A glutamate on a loop of the target, a DUF1904 family protein from Fusobacterium, sat where the first two binding loops of the starting nanobody, CDR1 and CDR2, came together. Nothing here was measured: all structures and binding effects were computational predictions.

Target sequence: MPFVKISGISKEKVIEISEDLKNIIVKETETPKERIRVFYDSTVEIFDQKEVTERIMIDIQWLPRPKEMREKVSQAYFSYFEDRGYKNIRIYFEDINKEYYFVKN

Starting nanobody: ELQLVESGGGLVQAGGSLTVSCAASGRAISSYIMGWSRQAPGKERELVAVILRNGNTYYADTVKGRFTISRDNAKNTLYLQMNSLKPEDTAMYYCAASEGDWEEFDYWGQGTQVTVSG

Modelled complex:
């Protein structure tokens, strides 16, 4: 159920790290790995009429979990990216309201 | 089939302590994410504590520092130790188990009533 959308890095990099991003959520929430979906977001931040190339934006939509899980996933993601030389990371969580969430398999 | 039966509820004075238990049968609770939810009259059900398979615990802000979730896998029993109880903690307390998809807990007990007076 977690949808992880990431912008500010290349599509190739997102593909490369996607399993690591999923594994962090598995470790912190015990969500089954097959329920975690990672999306490359090709949007580009514009500031002062220029493309911003130094900000990683991570948007996570998931069914409600304890508030502390957001903090722990955020800290693990911060550490993950900082260890790999990235800076300027922002993470936003949005709870999925299951009254408005429909699935057909 | 996993079955969950709560016990240990009752009447307690504000500032007091109480432990509620959840006896499980049919399957081992070590295979599940376990939690305690509560529902007061006229209120939405609130998830108050969770313990993961790896033993990590998480709490609602309203109970953090006062409540402790724990489990005994050998006895197949989940516990909630409630300290510094307040009248606002008055609710039906439910034991629950999840396979981890977080849509809903998959298994629920019938609940045990905790009433905090004064």
């Amino acid at each position: 159920m977690p949808f992880v959308k990431i912008s500010g890095i290349s599509k190739e990099k997102v593909i490369e790290i996607s399993e690591d991003l999923k594994n962090i959520i598995v470790k912190e929430t015990e969500t089954p790995k097959e329920r975690i979906r990672v999306f490359y977001d090709s949007t580009v931040e514009i500031f002062d009429q220029k493309e911003v190339t130094e900000r990683i934006m991570i948007d996570i939509q998931w069914l409600p979990r304890p508030k502390e899980m957001r903090e722990k996933v955020s800290q693990a993601y911060f550490s993950y990216f900082e260890d790999r030389g990235y800076k300027n990371i922002r993470i936003y969580f949005e709870d999925i309201n299951k009254e408005y969430y429909f699935v057909k398999n | 089939e996993l079955q969950l039966v709560e016990s240990g509820g009752g009447l307690v004075q504000a500032g007091g302590s109480l432990t509620v238990s959840c006896a499980a049968s049919g399957r081992a609770i070590s295979s599940y994410i376990m939690g305690w939810s509560r529902q007061a009259p006229g209120k939405e059900r609130e998830l108050v504590a969770v313990i993961l398979r790896n033993g990590n615990t998480y709490y609602a802000d309203t109970v953090k520092g006062r409540f402790t979730i724990s489990r005994d896998n050998a006895k197949n029993t989940l516990y909630l130790q409630m300290n510094s109880l307040k009248p606002e903690d008055t609710a039906m307390y439910y034991c629950a188990a999840s396979e981890g998809d977080w849509e809903e807990f998959d298994y629920w007990g019938q609940g045990t009533q905790v009433t905090v007076s004064g």

That glutamate, target E30, met binder I33, L52, R53 and N54. Nearby, target P66 and M69 formed a nonpolar patch against binder Y58 and W102. Salt bridges joined binder D61, K64, D101 and E104 to target K67, E68, R35 and K98, respectively. Each variant was made by replacing binder residues in the baseline, meaning the best design up to that point.

Replacing I with M at position 33 was flagged for a predicted loss of affinity. This CDR1 isoleucine had rested against target E30, whereas methionine only grazed target T29. The branched, less flexible side chain probably held its place better, and it was kept.

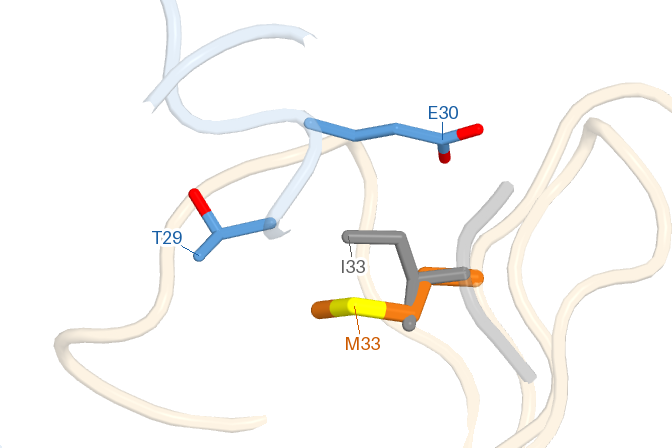
I to M at position 33 beside target T29 and E30, with the old side chain gray, the new one orange and target residues blue. These views use one predicted model apiece and draw its polar contacts as dashes; the text goes by what most predictions agree on, which may be fewer bonds.

The variant with N to S at position 54 was predicted to stabilize binding and became the baseline. Both residues made a backbone hydrogen bond with target E30 from this CDR2 position, so the contacts did not explain the gain.

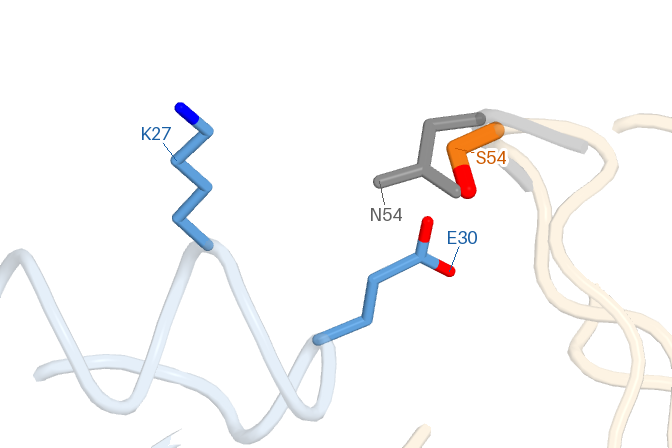
N to S at position 54, with target K27 and E30.

Our model estimated that W to M at position 102 diminished binding. The CDR3 tryptophan had lain against target R65, P66 and M69 and hydrogen-bonded to the backbone of target T29. Methionine kept that packing but had no side-chain donor for the bond, and binder V50 lost contact with target P66. New contacts from binder D101 and E103 apparently did not compensate, and tryptophan stayed.

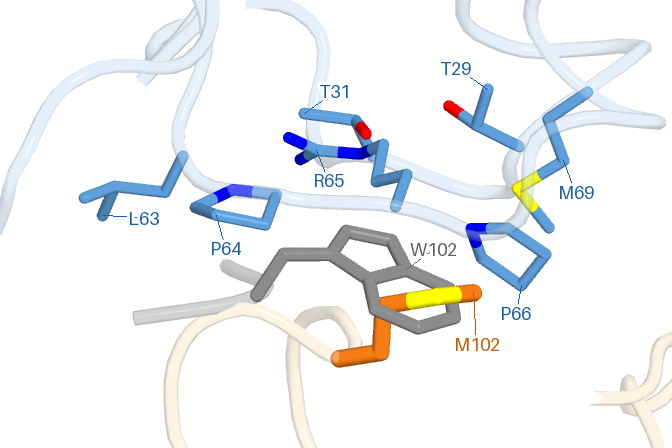
W to M at position 102, with target residues including T29, R65, P66 and M69.

G to E at position 100, also in CDR3, drew a flag for lower predicted affinity. Glycine had only brushed target E30, T31 and P32, while glutamate formed a salt bridge with target R35. That favorable pairing left the loss unexplained, though fitting a side chain here may have strained the loop. The baseline was unchanged.

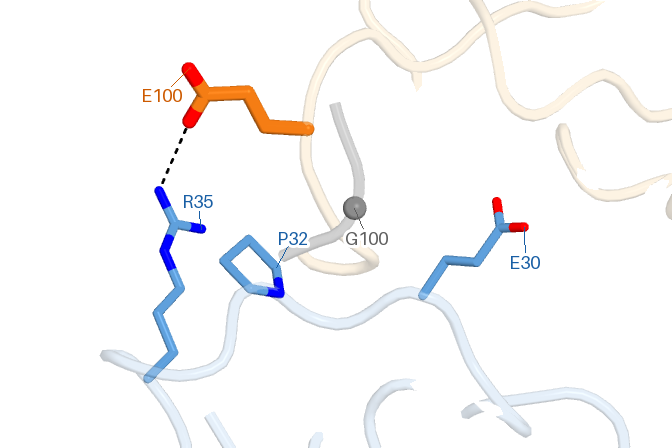
G to E at position 100, with target E30, P32 and R35.

For W to Y at position 102, the computed verdict was weaker binding. Tyrosine preserved the hydrogen bond to the target T29 backbone and the contacts with target R65 and M69, but lost P66. Its smaller ring seemingly covered the patch less fully, and it was not adopted.

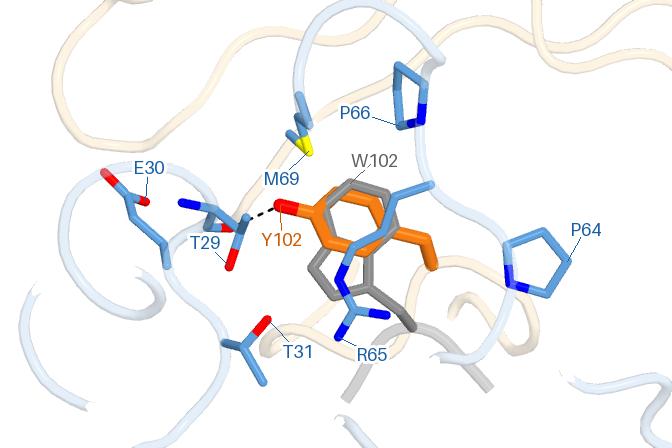
W to Y at position 102, with target residues including T29, R65, P66 and M69.

By our model's estimate, G to Y at position 100 reduced binding. Despite its size, tyrosine only skimmed target E30, T31 and P32, as glycine had. Binder D101 gained contact with target P32 and binder E103 paired with target R35, so the contacts gave no clear cause. Glycine remained.

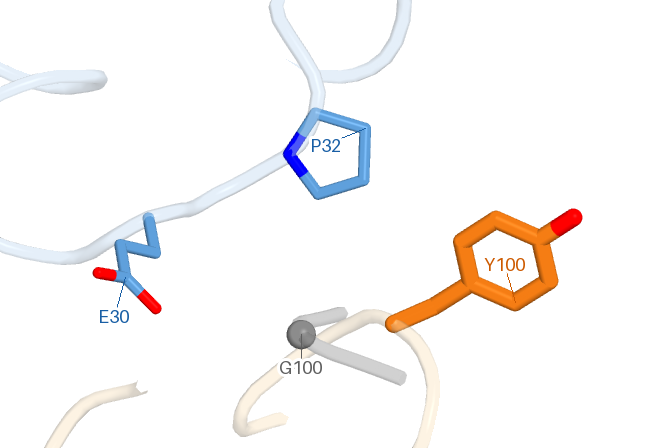
G to Y at position 100, with target E30 and P32.

The flag on G to I at position 100 was a predicted drop in affinity. Isoleucine made only glancing contact with target E30, P32 and R35, while binder S54 gained a hydrogen bond to target E30. The replacement may have cost glycine's backbone freedom for little packing in return, and it was set aside.

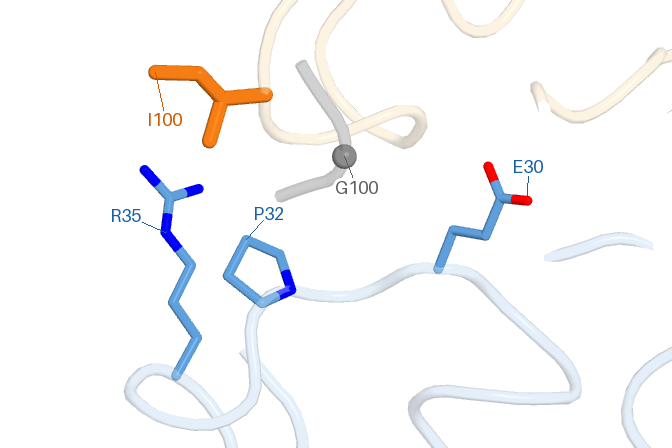
G to I at position 100, with target E30, P32 and R35.

A variant combining I to L at position 29 with E to G at position 104 was predicted to be about neutral for binding. Neither residue at binder position 29, in CDR1, touched the target consistently. In CDR3, glycine gave up the packing and salt bridge with target K98, while binder E103 gained a backbone hydrogen bond with that lysine and a salt bridge with target R35. These shifts may have cancelled out, and the baseline stood.

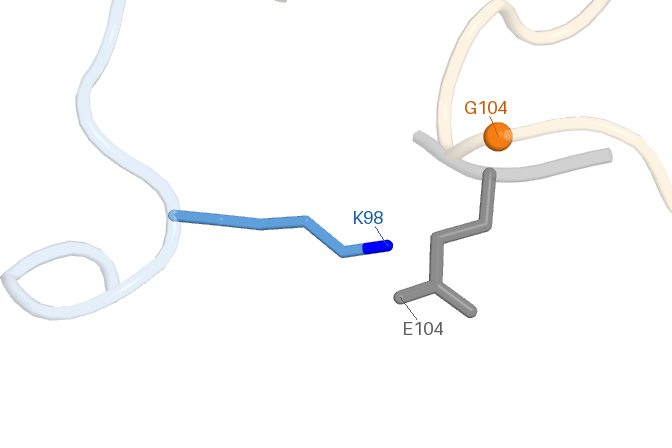
E to G at position 104, with target K98.

Our model estimated that Y to E at position 58 diminished binding severely. The CDR2 tyrosine had packed against target P66, E68, M69 and K72; with glutamate, no reliable bound arrangement emerged. Losing the ring and bringing a negative charge near target E68 were both plausible causes. The replacement was dropped.

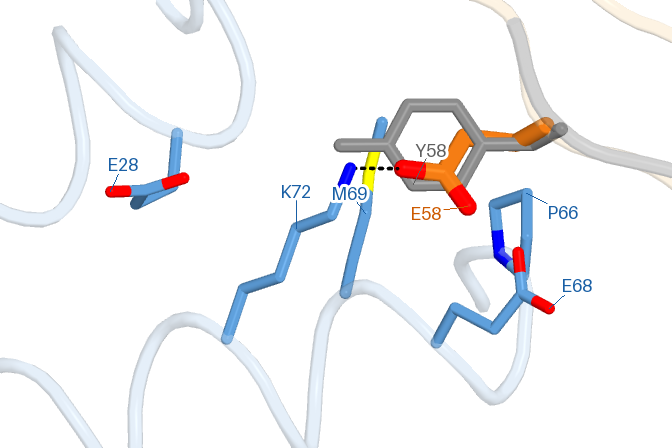
Y to E at position 58, with target E28, P66, E68, M69 and K72.

Together, G to V at position 100 and E to W at position 103 were flagged for a large predicted loss of affinity. Valine settled against target P32, and tryptophan touched target L63 and K98, as glutamate had. Binder D101 gained a salt bridge with target R65, while binder V50 came away from target P66. These changes hardly explained so large a loss, and neither replacement could be blamed alone. Neither was kept.

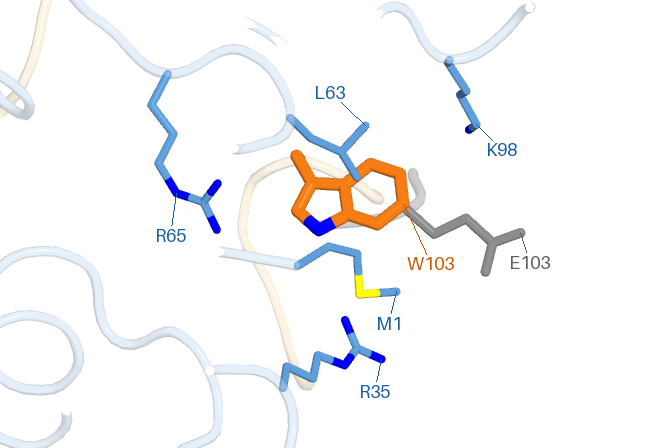
E to W at position 103, with target M1, R35, L63, R65 and K98 and the old binder laid onto the new pose.

The computed verdict on W to T at position 102 was strongly destabilizing for binding. Threonine scarcely reached target T29, R65 and M69, losing tryptophan's hydrogen bond and its contact with target P66, which binder V50 also left. Binder D101 and E103 found new polar partners, but threonine was probably too short and polar to cover the patch. The baseline held.

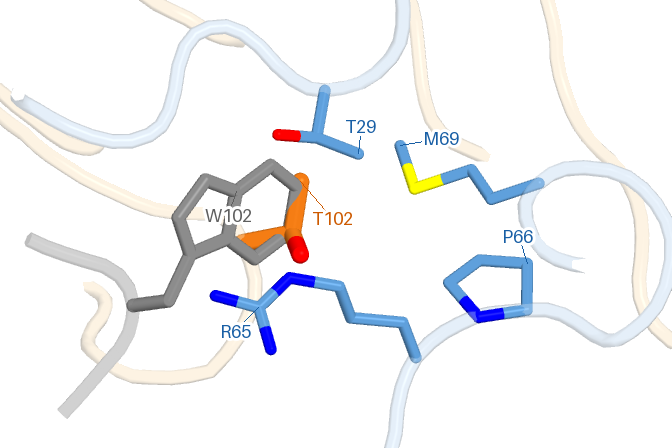
W to T at position 102, with target T29, R65, P66 and M69 and the old binder superimposed on the new pose.

Our model estimated that Y to F at position 58 boosted binding, and this variant became the baseline. Phenylalanine met the same target residues, P66, E68, M69 and K72. Tyrosine had hydrogen-bonded to the target E28 backbone in the starting design, but had no such steady bond in the current baseline. Removing a hydroxyl without a partner may have made the ring easier to bury.

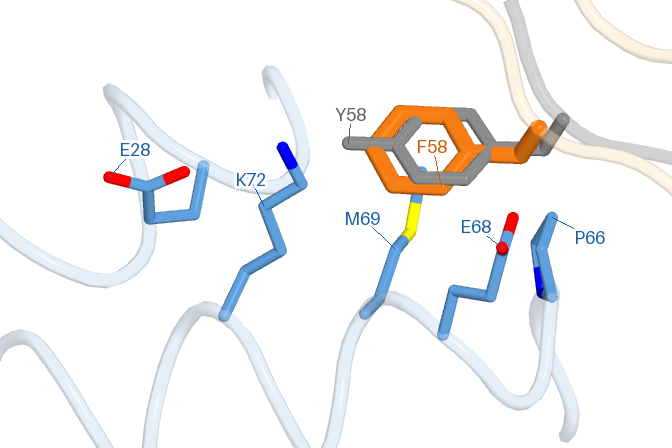
Y to F at position 58, with target E28, P66, E68, M69 and K72.

G to L at position 100 was flagged for weaker predicted binding. Like glycine, leucine made only marginal contact, in its case with target E30, P32 and R35. Binder S54 gained a hydrogen bond to target E30 while binder I33 lost its packing there, suggesting that the added bulk shifted the fit. Glycine was retained.

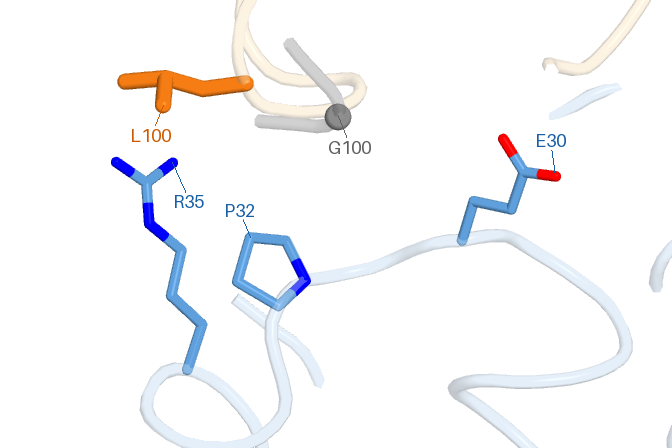
G to L at position 100, with target E30, P32 and R35.

The variant pairing W to M at position 102 with E to L at position 103 was predicted to stabilize binding, and both replacements entered the baseline. Methionine kept target P66 and M69 but gave up target R65 and the bond to T29. Leucine lay against target L63 and R65, where glutamate had met L63 and K98. Binder D101 gained packing with target P32 and a salt bridge with target R65, binder D61 added packing with target K67, and binder I33 left target E30. Since methionine alone had fared worse in an earlier baseline, leucine may have complemented it by taking over the contact with target R65. Leucine was never tried alone, so the gain belonged to the pair.

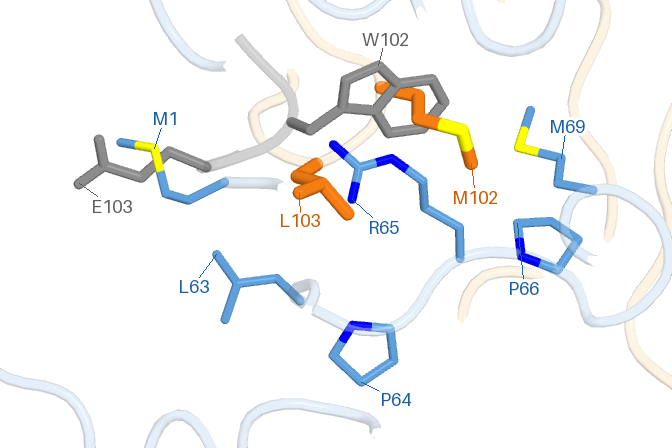
W to M at position 102 and E to L at position 103, near target L63, R65, P66 and M69, with the old binder laid onto the new pose.

In our model's estimate, S to Y at position 54 weakened binding. Tyrosine kept the backbone hydrogen bond with target E30 and added packing against it, so the contacts did not account for the loss. Serine had now outperformed both asparagine and tyrosine, suggesting a preference for a small residue, and it stayed.

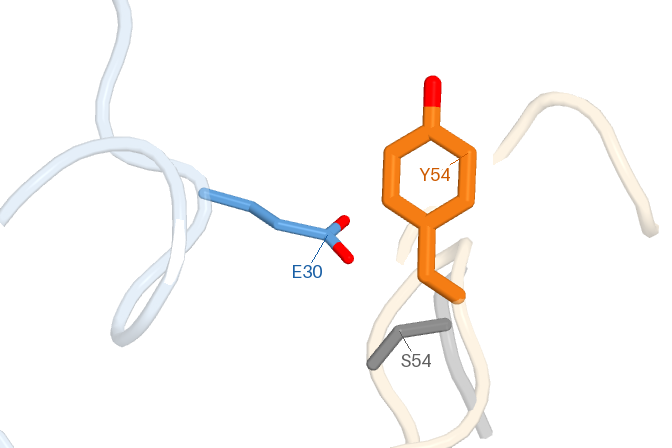
S to Y at position 54, with target E30.

On this baseline, G to L at position 100 was flagged as making little difference to predicted affinity. Leucine now packed against target P32, which glycine only grazed, but binder D61 lost its packing with target K67 and binder D101 its salt bridge with target R65. The cost of a side chain here seemed to depend on the surrounding loop. The replacement was not carried forward.

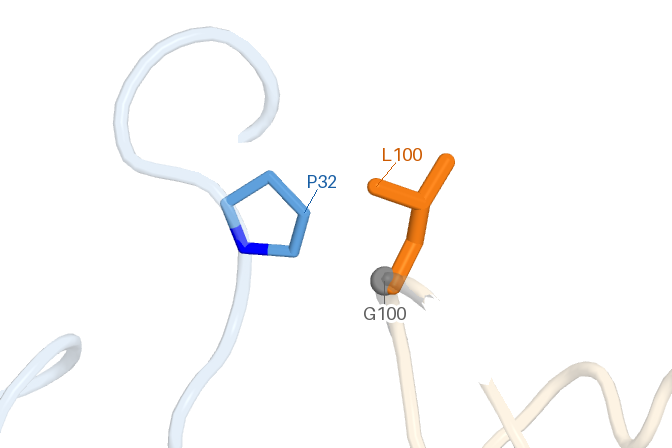
G to L at position 100, with target P32.

For L to R at position 52, the predicted verdict was far weaker binding. The CDR2 leucine had nestled against target T29, E30 and M69, and the arginine variant could not be placed with confidence. Although arginine can pair with glutamate, a long, charged side chain probably fitted poorly in this partly nonpolar space. Leucine stayed.

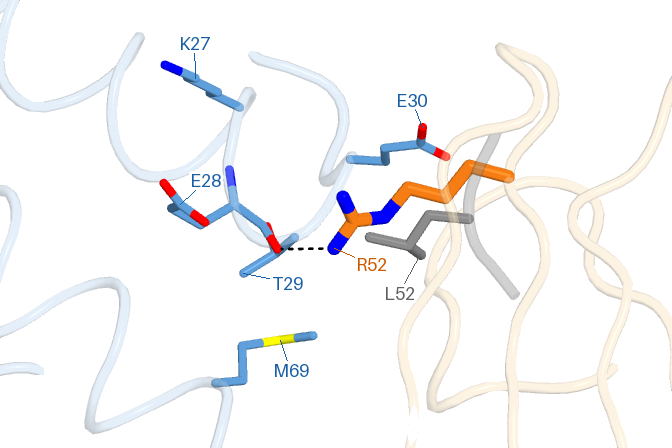
L to R at position 52, with target K27, E28, T29, E30 and M69.

Our model estimated that A to P at position 28 left binding essentially unchanged. Neither residue made lasting contact with the target from this CDR1 position, which likely explained the tolerance. The baseline was kept.

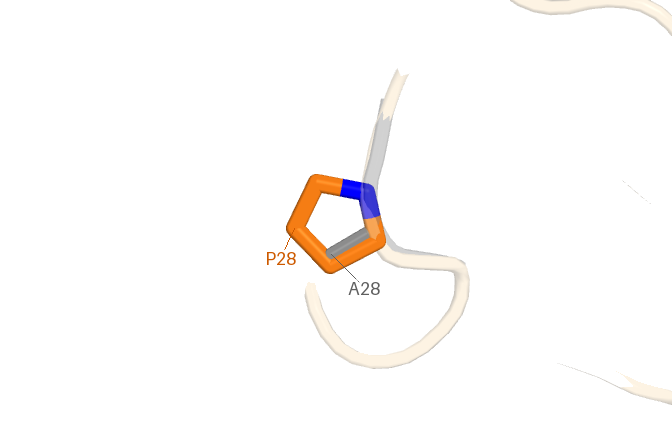
A to P at position 28, with no target residue close enough to be drawn.

The best design overall carried N to S at position 54, Y to F at position 58, W to M at position 102 and E to L at position 103. It was predicted to bind far better than the starting nanobody, and its interface was modelled with confidence.

Final nanobody: ELQLVESGGGLVQAGGSLTVSCAASGRAISSYIMGWSRQAPGKERELVAVILRSGNTFYADTVKGRFTISRDNAKNTLYLQMNSLKPEDTAMYYCAASEGDMLEFDYWGQGTQVTVSG

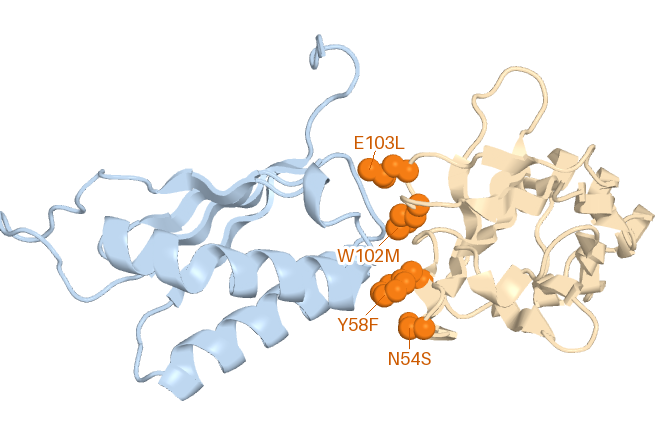
The whole final complex, with the target pale blue, the binder pale orange and side chains that differ from the start as orange spheres.

The predictions favored nonpolar cover over target P66 and M69, supplied by leucine at binder position 52, an aromatic ring at 58, preferably phenylalanine, and a sizeable hydrophobic residue at 102. Binder positions 102 and 103 were best considered together: tryptophan led when its neighbor was glutamate, but methionine with leucine did better, extending the packing across target L63 and R65.

Around target E30, the favored design held a small serine at binder position 54 and a salt bridge from binder R53. Further charge pairs joined binder D61 to target K67, binder K64 to target E68, binder D101 to target R35 and R65, and binder E104 to target R35, although none was tested in isolation.

The predictions argued most strongly against arginine at binder position 52, glutamate at 58, threonine at 102, and valine at 100 combined with tryptophan at 103. They also disfavored methionine at 33 and bulk at 54, and nothing tried at 100 improved on glycine, even when it added contacts.